The target was a cupin type-2 domain-containing protein. Its binding site comprised a short helical stretch with adjoining loops, several β-strands, and a segment near the C-terminus that runs from a loop into a strand.

Target sequence: MTDGTKNAQKGNDMSESAFDQTFPLGEPNDAYAQYFTGQSYNALLADGSVPVSNITFEPGCRNNWHIHHGTAGGGDQILLCTAGSGWYQADGEEAVSMEPGSAIRVPAGTKHWHGAKADSWFSHVAFITPGEGLRNEWLEPVSDDEYPTRQQNGQNA

Starting binder, a 73-residue helical minibinder: MPELSIAEFARRNARDLLAVSQVYGGEMTLDELRELLRERFEGERDPNGVDLAAFAASLSDEDLQRVWALLMI

This is the structural model for those sequences.
Amino acid sequence: MTDGTKNAQKGNDMSESAFDQTFPLGEPNDAYAQYFTGQSYNALLADGSVPVSNITFEPGCRNNWHIHHGTAGGGDQILLCTAGSGWYQADGEEAVSMEPGSAIRVPAGTKHWHGAKADSWFSHVAFITPGEGLRNEWLEPVSDDEYPTRQQNGQNA
Amino acid sequence: MPELSIAEFARRNARDLLAVSQVYGGEMTLDELRELLRERFEGERDPNGVDLAAFAASLSDEDLQRVWALLMI
């Protein structure tokens, strides 16, 4: 009748990251859930006139198609892959692999998406160039048909 | 002397700010946007008691753009 039911376990959080990287994982991106397929995380690295964040994507996770708007030099997004492996795709172009050391400038007004590859975590540092009229325009999800999960070369060797 | 930073405001209120951002669409002036934010946060306070409507209404054009930059991930 006493006890035996020791349910107070040591506070080991089973949700801790299994992804080794240089910058912090940060918080779950719950506010953005409707604009992402899968789970992502956001850590503000440096605050100021140009905020800089580390964004981490679980395997298969990607944001919707979207556009960063801005004028007067603003609204370009810089993406710097620091860990894992991901995709970047601008509308009408082939998806580009992002690996540690990859750097992409997404010009303001470009419809695009980015995220992890199907079998890898992916992290990038990101910031937006300052300017006027800054805003995001979130569009449709990247469907499983559009998402690169198998790259097939049409070779007949 | 506000106790709330721009970054903390953006992070804690991201869901509401994202919803406003989608409506904002570039058709509103920044003054109209500040008024929309004031209305959205009316009656709300952060954990330290900062009046969020007053905070939003006090944002300079520059700081308002910084809020959006923080949301553009």

The binder engaged the site mainly through helix 1, helix 4 and its terminal tail. All structures and effects on binding were computed, and none was tested experimentally. Each design was built on the best one so far, the incumbent, and compared with it. Mutations always refer to the binder.

The first design changed alanine 14 to serine in helix 1 and leucine 71 to valine in helix 4. Ala14 grazed target Ala31, and the Leu71 backbone hydrogen-bonded to target Tyr32. Predicted binding was far weaker than that of the incumbent. No reliable bound arrangement emerged, so the loss could not be traced to either mutation.

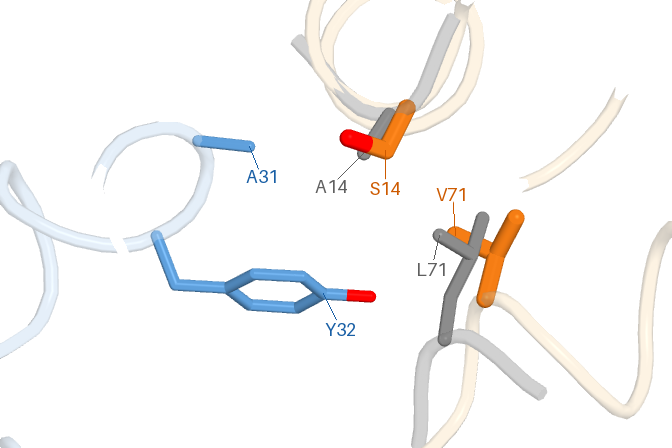
Leucine 71 to valine and alanine 14 to serine near target Ala31 and Tyr32, with old side chains gray, new ones orange and target residues blue. Dashes in these pictures mark polar contacts in a single prediction; some don't hold up in repeat predictions, and the text doesn't count them.

Leucine 71 to isoleucine altered that same Tyr32-bonded residue on its own. In this variant, the modeled interaction was weakened. The backbone bond survived, but binder Gln65 lost its contacts with target Leu134. Isoleucine branches close to the backbone and suits helices less well than leucine, which may have unsettled helix 4.

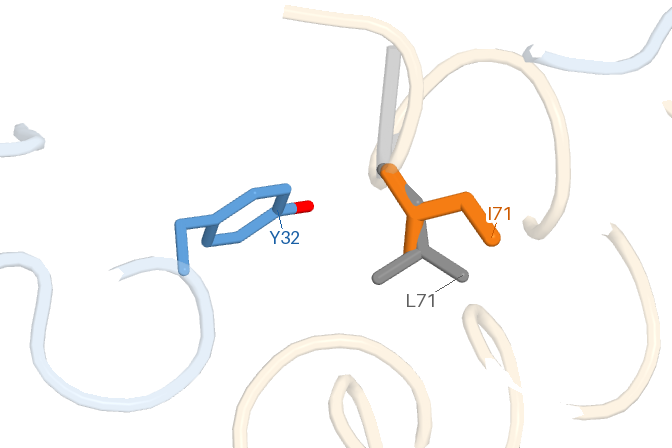
Leucine 71 to isoleucine beside target Tyr32.

The next design combined arginine 15 to tryptophan, glutamine 22 to phenylalanine and isoleucine 73 to valine. In helix 1, Arg15 rested on target Ala31, and Gln22 met target Tyr35 and Trp138, bonding to the latter's backbone. The terminal Ile73 lay against target Tyr32, Phe36 and Ile55. Predicted affinity fell sharply. The binder could not be placed with confidence, leaving the cause unresolved.

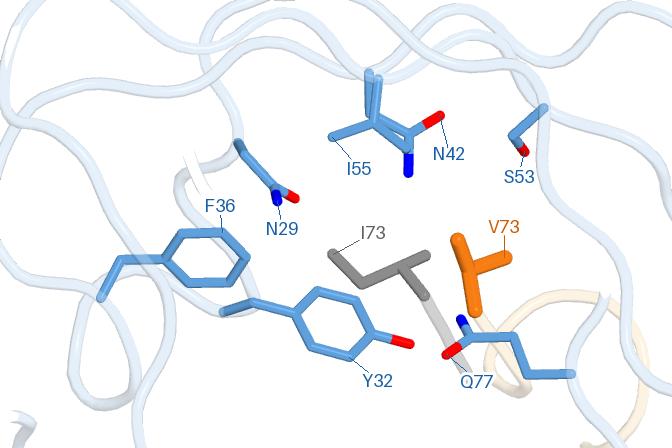
Isoleucine 73 to valine among target Tyr32, Phe36, Ile55 and Gln77.

Arginine 11 to glutamine replaced a helix 1 residue with no consistent target contact. The variant was predicted to bind better and became the incumbent. Gln11 only brushed target Leu44, too little to explain the gain. Removing a charge from the run of Arg11, Arg12 and Arg15 may have eased repulsion within the helix.

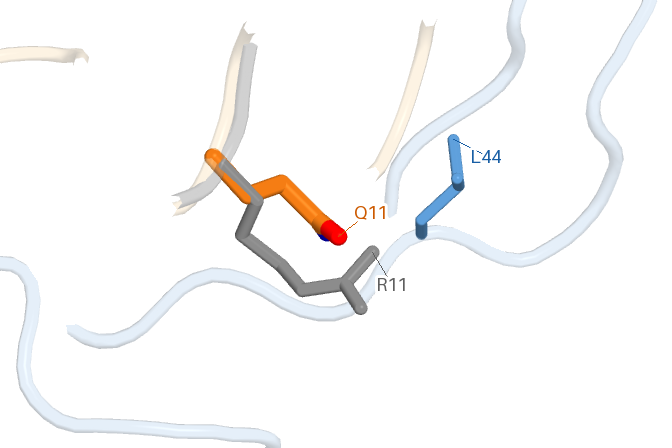
Arginine 11 to glutamine near target Leu44.

Glutamine 65 to leucine changed a helix 4 residue that lay against target Leu134 and hydrogen-bonded to the backbone of both it and Gly133. Once leucine was introduced, the design became a weaker binder in the model. Leu65 made only glancing contact with target Gly131, Gly133 and Leu134. A hydrocarbon side chain cannot bond to exposed backbone, which probably accounted for the loss.

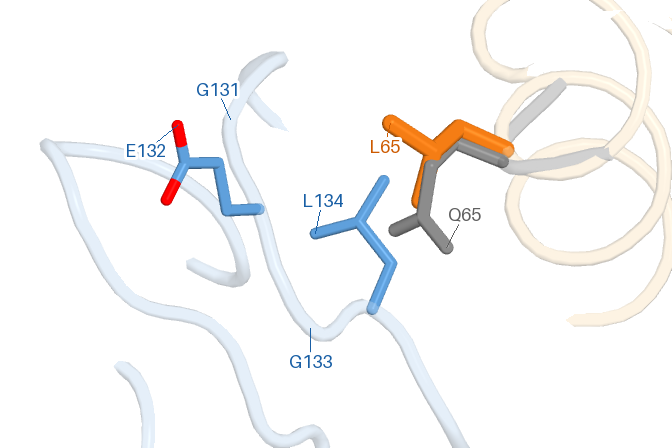
Glutamine 65 to leucine beside target Gly131 through Leu134.

Glycine 25 to threonine, leucine 30 to tyrosine and glutamine 65 to aspartate were then made together. Gly25, in the loop after helix 1, skimmed target Arg135, Leu30 in helix 2 had no lasting contact, and Gln65 held the target's Gly133 and Leu134 backbone. Engineered into the incumbent, the mutations tightened predicted binding, and all three were carried forward.

Asp65 kept both backbone bonds and lay against target Glu132 and Leu134, while Tyr30 added a bond to the Gly133 backbone. Thr25 still only skimmed Arg135, and binder Gln22 lost its hold on target Trp138. Gripping the target loop from two helices plausibly helped, although no mutation could be credited individually.

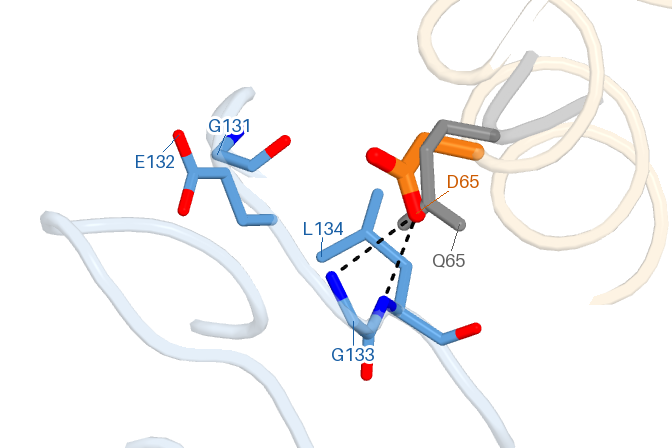
Glutamine 65 to aspartate beside target Gly131 through Leu134.

Serine 21 to arginine was paired with tryptophan 68 to glutamine. Ser21 in helix 1 hydrogen-bonded to target Asn136, and Trp68 in helix 4 covered target Leu134 and Arg135. Predicted binding was weaker than that of the incumbent. Arg21 bonded to the Leu134 backbone but brought its positive charge close to Arg135, and Gln68 retained only Leu134. Charge repulsion, the lost serine bond or the missing ring could each have outweighed binder Gln22 regaining Trp138.

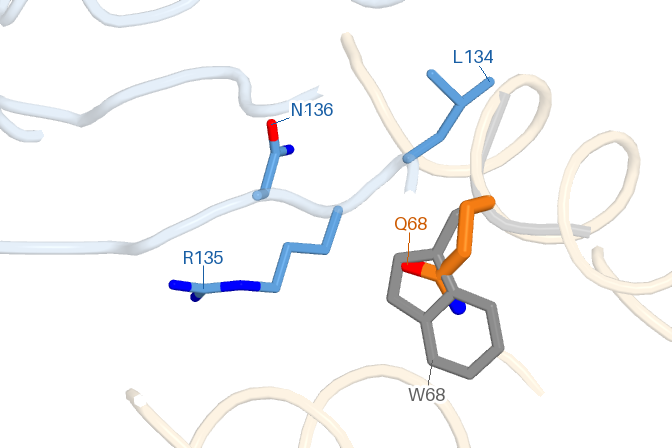
Tryptophan 68 to glutamine near target Leu134, Arg135 and Asn136.

Alanine 69 to isoleucine and leucine 71 to tyrosine both lay in helix 4, where Ala69 sat against target Pro51 and the Leu71 backbone bonded to target Tyr32. In this variant, the predicted interaction was greatly weakened. Modeling gave no dependable complex. Two larger side chains may have crowded the helix out of position, though there were no contacts to confirm it.

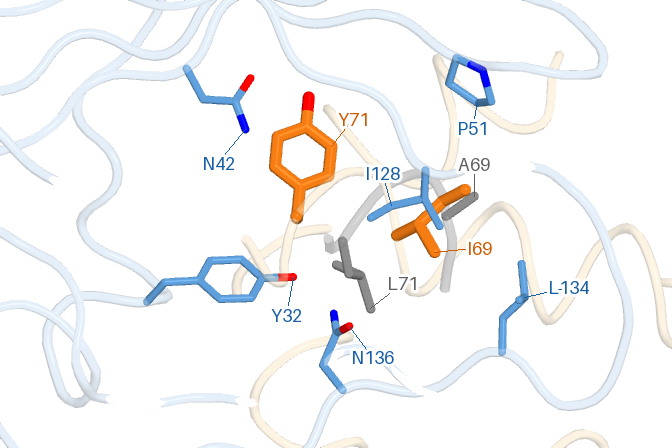
Leucine 71 to tyrosine and alanine 69 to isoleucine near target Tyr32, Pro51, Ile128 and Leu134.

Leucine 18 to lysine replaced a helix 1 residue nestled against target Ala31, Tyr32 and Tyr35. Computed affinity dropped steeply. Lys18 kept Tyr35 and reached Trp138 but left Ala31 and Tyr32, although binder Leu71 now leaned on Tyr32. This largely nonpolar patch apparently needed a compact hydrophobic partner and offered little to a charged one.

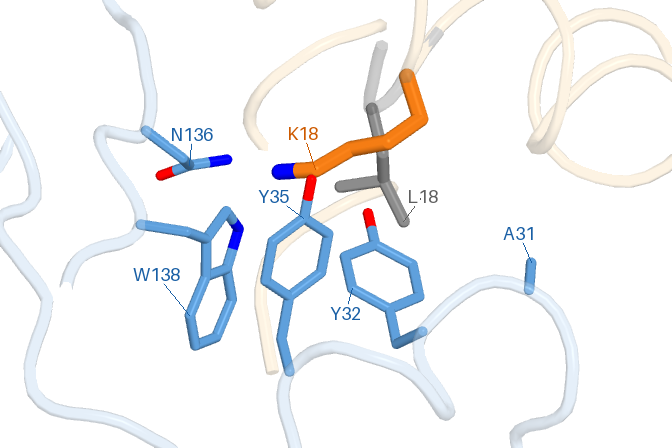
Leucine 18 to lysine near target Ala31, Tyr32, Tyr35 and Trp138.

Another design carried leucine 71 to glutamate, methionine 72 to glycine and isoleucine 73 to valine. Leu71 bonded to target Tyr32 through its backbone, Met72 reached target His68, Ile128, Leu134, Arg135 and Asn136, and Ile73 met target Tyr32, Phe36 and Ile55. The variant was predicted to bind about as well as the incumbent and was not kept.

Gly72 made no consistent contact, Val73 made only faint ones, and binder Leu18 left target Ala31. However, Glu71 lay against Tyr32 and bonded to Asn136, as did the backbone of binder Trp68. New polar bonds may have offset the lost packing, suggesting that methionine's many contacts were replaceable.

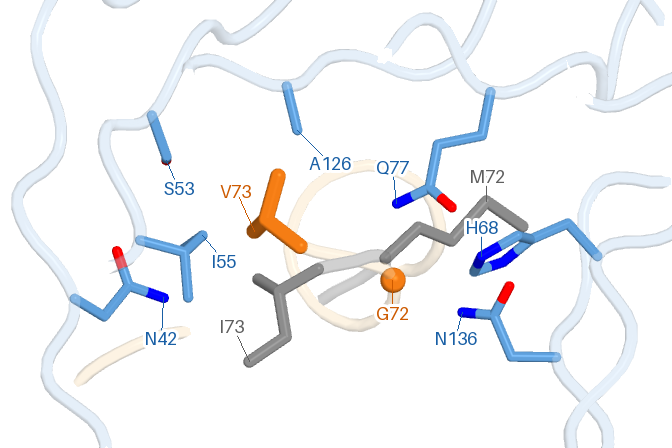
Isoleucine 73 to valine and methionine 72 to glycine near target Ile55, His68 and Asn136.

Aspartate 65 to glutamate lengthened the residue bonded to the target's Gly133 and Leu134 backbone. With glutamate in place, the design became a weaker binder by prediction. Glu65 kept those bonds, but binder Tyr30 lost its bond to Gly133 and binder Trp68 lost contact with target Arg135. Since the charge was unchanged, the extra length probably disturbed the neighboring fit.

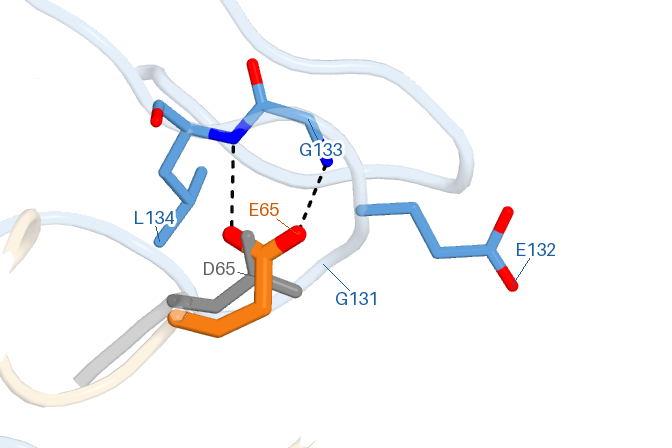
Aspartate 65 to glutamate beside target Glu132, Gly133 and Leu134.

Threonine 25 to aspartate put a negative charge at a loop position in light contact with target Arg135. Built into the incumbent, the mutation loosened predicted binding. Asp25 formed no salt bridge and remained at the fringe of Arg135, while binder Met72 lost target Leu134. The contacts did not clearly explain the decline, but a nearby opposite charge was evidently no guarantee of benefit.

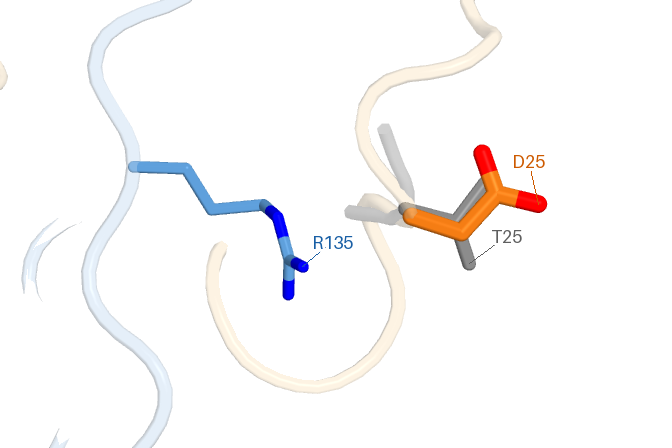
Threonine 25 to aspartate near target Arg135.

Tyrosine 24 to glutamine was combined with alanine 69 to phenylalanine. Tyr24, a loop residue, lay against target Arg135 and bonded to it through its own backbone, and Ala69 touched target Pro51. Modeled binding was far weaker than that of the incumbent. Gln24 no longer held the target. Phe69 spread over target Pro51, Ile128, Pro130 and Leu134, yet binder Asp65 lost target Glu132 and Gly133, and binder Arg66 lost its packing against target Gly48. The larger ring may have displaced helix 4, compounding the loss of tyrosine.

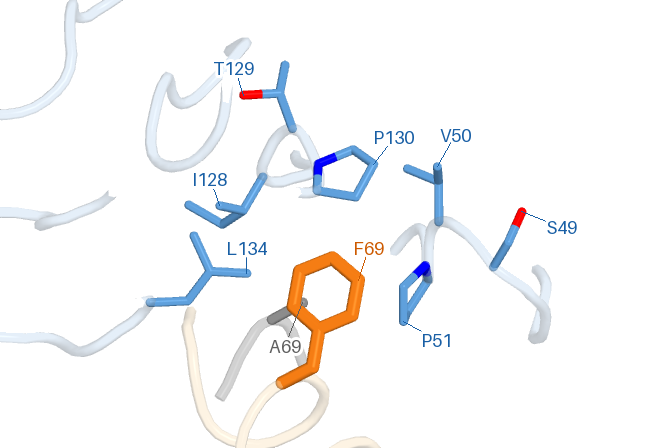
Alanine 69 to phenylalanine among target Pro51, Ile128, Pro130 and Leu134.

Alanine 14 to leucine and serine 21 to leucine altered two helix 1 residues, the first grazing target Ala31 and the second bonded to target Asn136. In this variant, the computed interaction was much weakened. Leu14 gained packing against Ala31 and Tyr32, whereas Leu21 made no stable contact. Loss of the serine bond was a plausible cause, though crowding at position 14 could not be excluded.

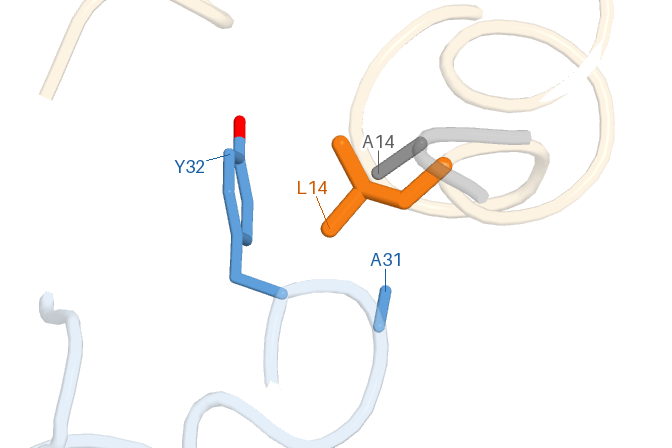
Alanine 14 to leucine beside target Ala31 and Tyr32.

Glycine 26 to alanine, aspartate 65 to leucine and isoleucine 73 to valine came next. Gly26 sat in a loop at the edge of target Arg135, Asp65 bonded to the target's Gly133 and Leu134 backbone, and Ile73 met target Tyr32, Phe36 and Ile55. Predicted affinity declined by a large margin. Ala26 remained peripheral, Leu65 kept its packing but lost both bonds, and Val73 no longer reached Phe36. The result agreed with the earlier leucine at position 65, although the other mutations may have contributed.

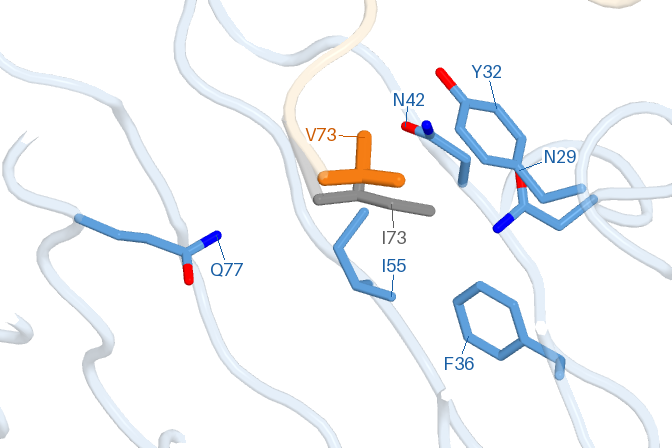
Isoleucine 73 to valine near target Tyr32, Phe36 and Ile55.

Serine 21 to histidine changed only the residue bonded to target Asn136. The variant was predicted to bind far worse. His21 pressed against target Arg135 and Asn136 and bonded to the latter's backbone, while binder Trp68 lost Arg135. Together with the arginine and leucine designs, this suggested that position 21 had room only for a small side chain.

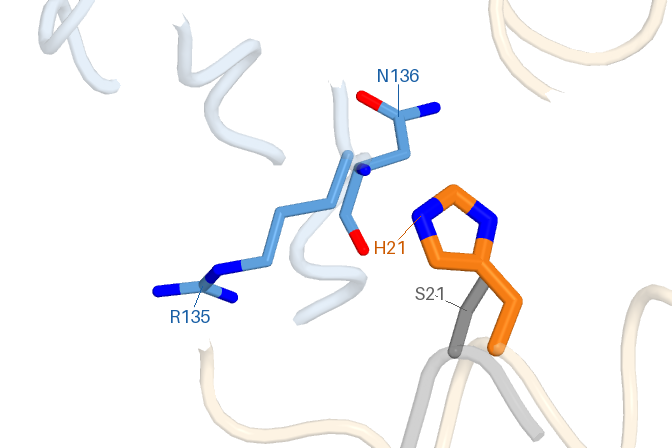
Serine 21 to histidine beside target Arg135 and Asn136.

Tyrosine 24 to glutamate and isoleucine 73 to tyrosine replaced the ring against target Arg135 and the terminal residue against target Tyr32, Phe36 and Ile55. Once both were introduced, the design became a much weaker binder in the model. Glu24 scarcely reached Arg135. Tyr73 kept the isoleucine's partners and added bonds to target Asn29 and His66, and binder Gln22 and Leu71 also gained packing. Losing the aromatic ring against arginine may have outweighed these gains, or the terminal tyrosine may have been too bulky.

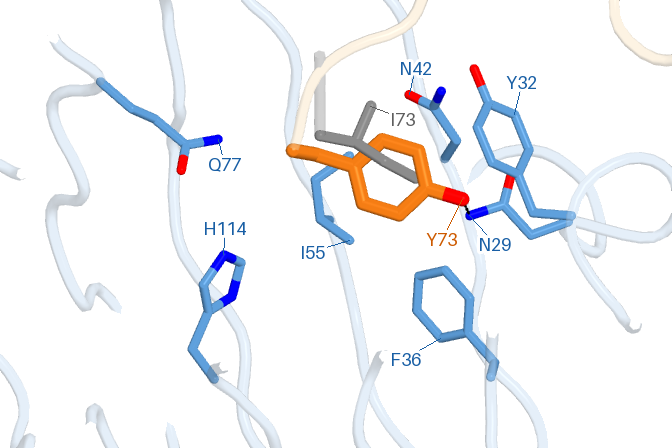
Isoleucine 73 to tyrosine among target Asn29, Tyr32, Phe36 and Ile55.

Glutamine 22 to glutamate was made with methionine 72 to alanine. Gln22 by then only brushed target Tyr35 and Trp138, whereas Met72 contacted target His68, Ile128 and Leu134 through Asn136. Engineered into the incumbent, the pair tightened predicted binding and was carried forward.

Glu22 hydrogen-bonded to Tyr35, a good match of carboxylate and hydroxyl. Ala72 touched only Ile128, and the binder's Trp68 backbone gained a bond to Asn136, as it had in the glycine 72 design. A small residue probably let helix 4 approach Asn136, although the two mutations' contributions were not separated.

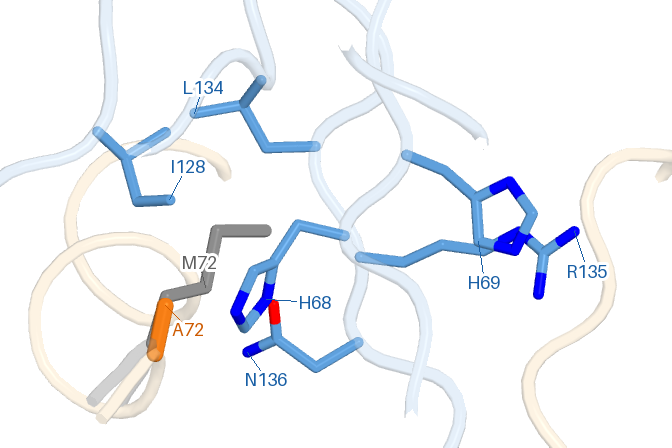
Methionine 72 to alanine near target His68, Ile128, Leu134, Arg135 and Asn136.

Leucine 70 to histidine was paired with alanine 72 to leucine. Leu70 in helix 4 lay against target Leu44 and Pro51, and Ala72 against target Ile128. Predicted binding was weaker than that of the incumbent. His70 kept its partners and bonded to target Asp47, and Leu72 recovered most of methionine's contacts. However, binder Trp68 lost its bond to target Asn136, and binder Arg66 its packing against target Gly48. Bulk at position 72 again seemed to obstruct the Asn136 bond, though a polar histidine on a nonpolar surface may also have been costly.

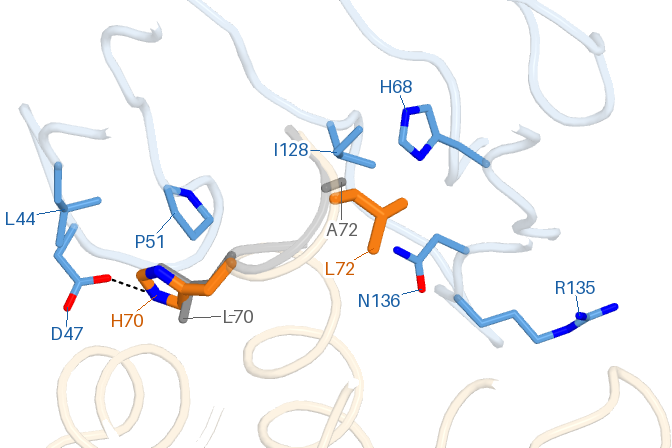
Alanine 72 to leucine and leucine 70 to histidine near target Leu44, Asp47, Pro51, Ile128 and Asn136.

The best design overall carried six mutations: arginine 11 to glutamine, glutamine 22 to glutamate, glycine 25 to threonine, leucine 30 to tyrosine, glutamine 65 to aspartate and methionine 72 to alanine. Its interface was modeled with confidence, and it was predicted to bind far better than the starting design.

Final sequence: MPELSIAEFAQRNARDLLAVSEVYTGEMTYDELRELLRERFEGERDPNGVDLAAFAASLSDEDLDRVWALLAI

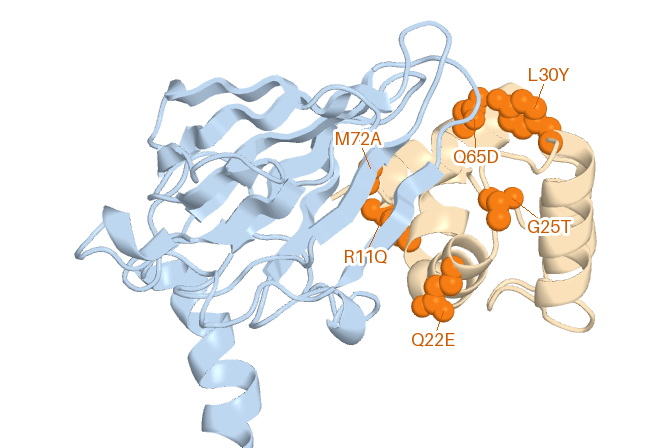
The whole final complex, with the target pale blue, the binder pale orange and side chains that differ from the start as orange spheres.

The predictions favored hydrophobic residues of moderate size against the target's nonpolar patches: binder Leu18 on Ala31, Tyr32 and Tyr35, Leu70 on Leu44 and Pro51, and Ile73 on Tyr32, Phe36 and Ile55. They favored hydrogen bonds from binder Asp65 and Tyr30 to the target loop around Gly133, and from binder Glu22 to target Tyr35. Target Arg135 appeared best served by the aromatic binder residues Tyr24 and Trp68. The salt bridge from binder Arg66 to target Asp47 persisted, but that residue was never varied.

Small side chains were favored at binder positions 21, 69 and 72, as was glutamine over arginine at 11. The changes to avoid were lysine at 18, histidine at 21, aspartate at 25, leucine or glutamate at 65 and isoleucine at 71, with weaker evidence against removing the rings at 24 and 68. Larger residues often added contacts while predicted binding fell, so the models favored a close fit that preserved the surrounding hydrogen bonds.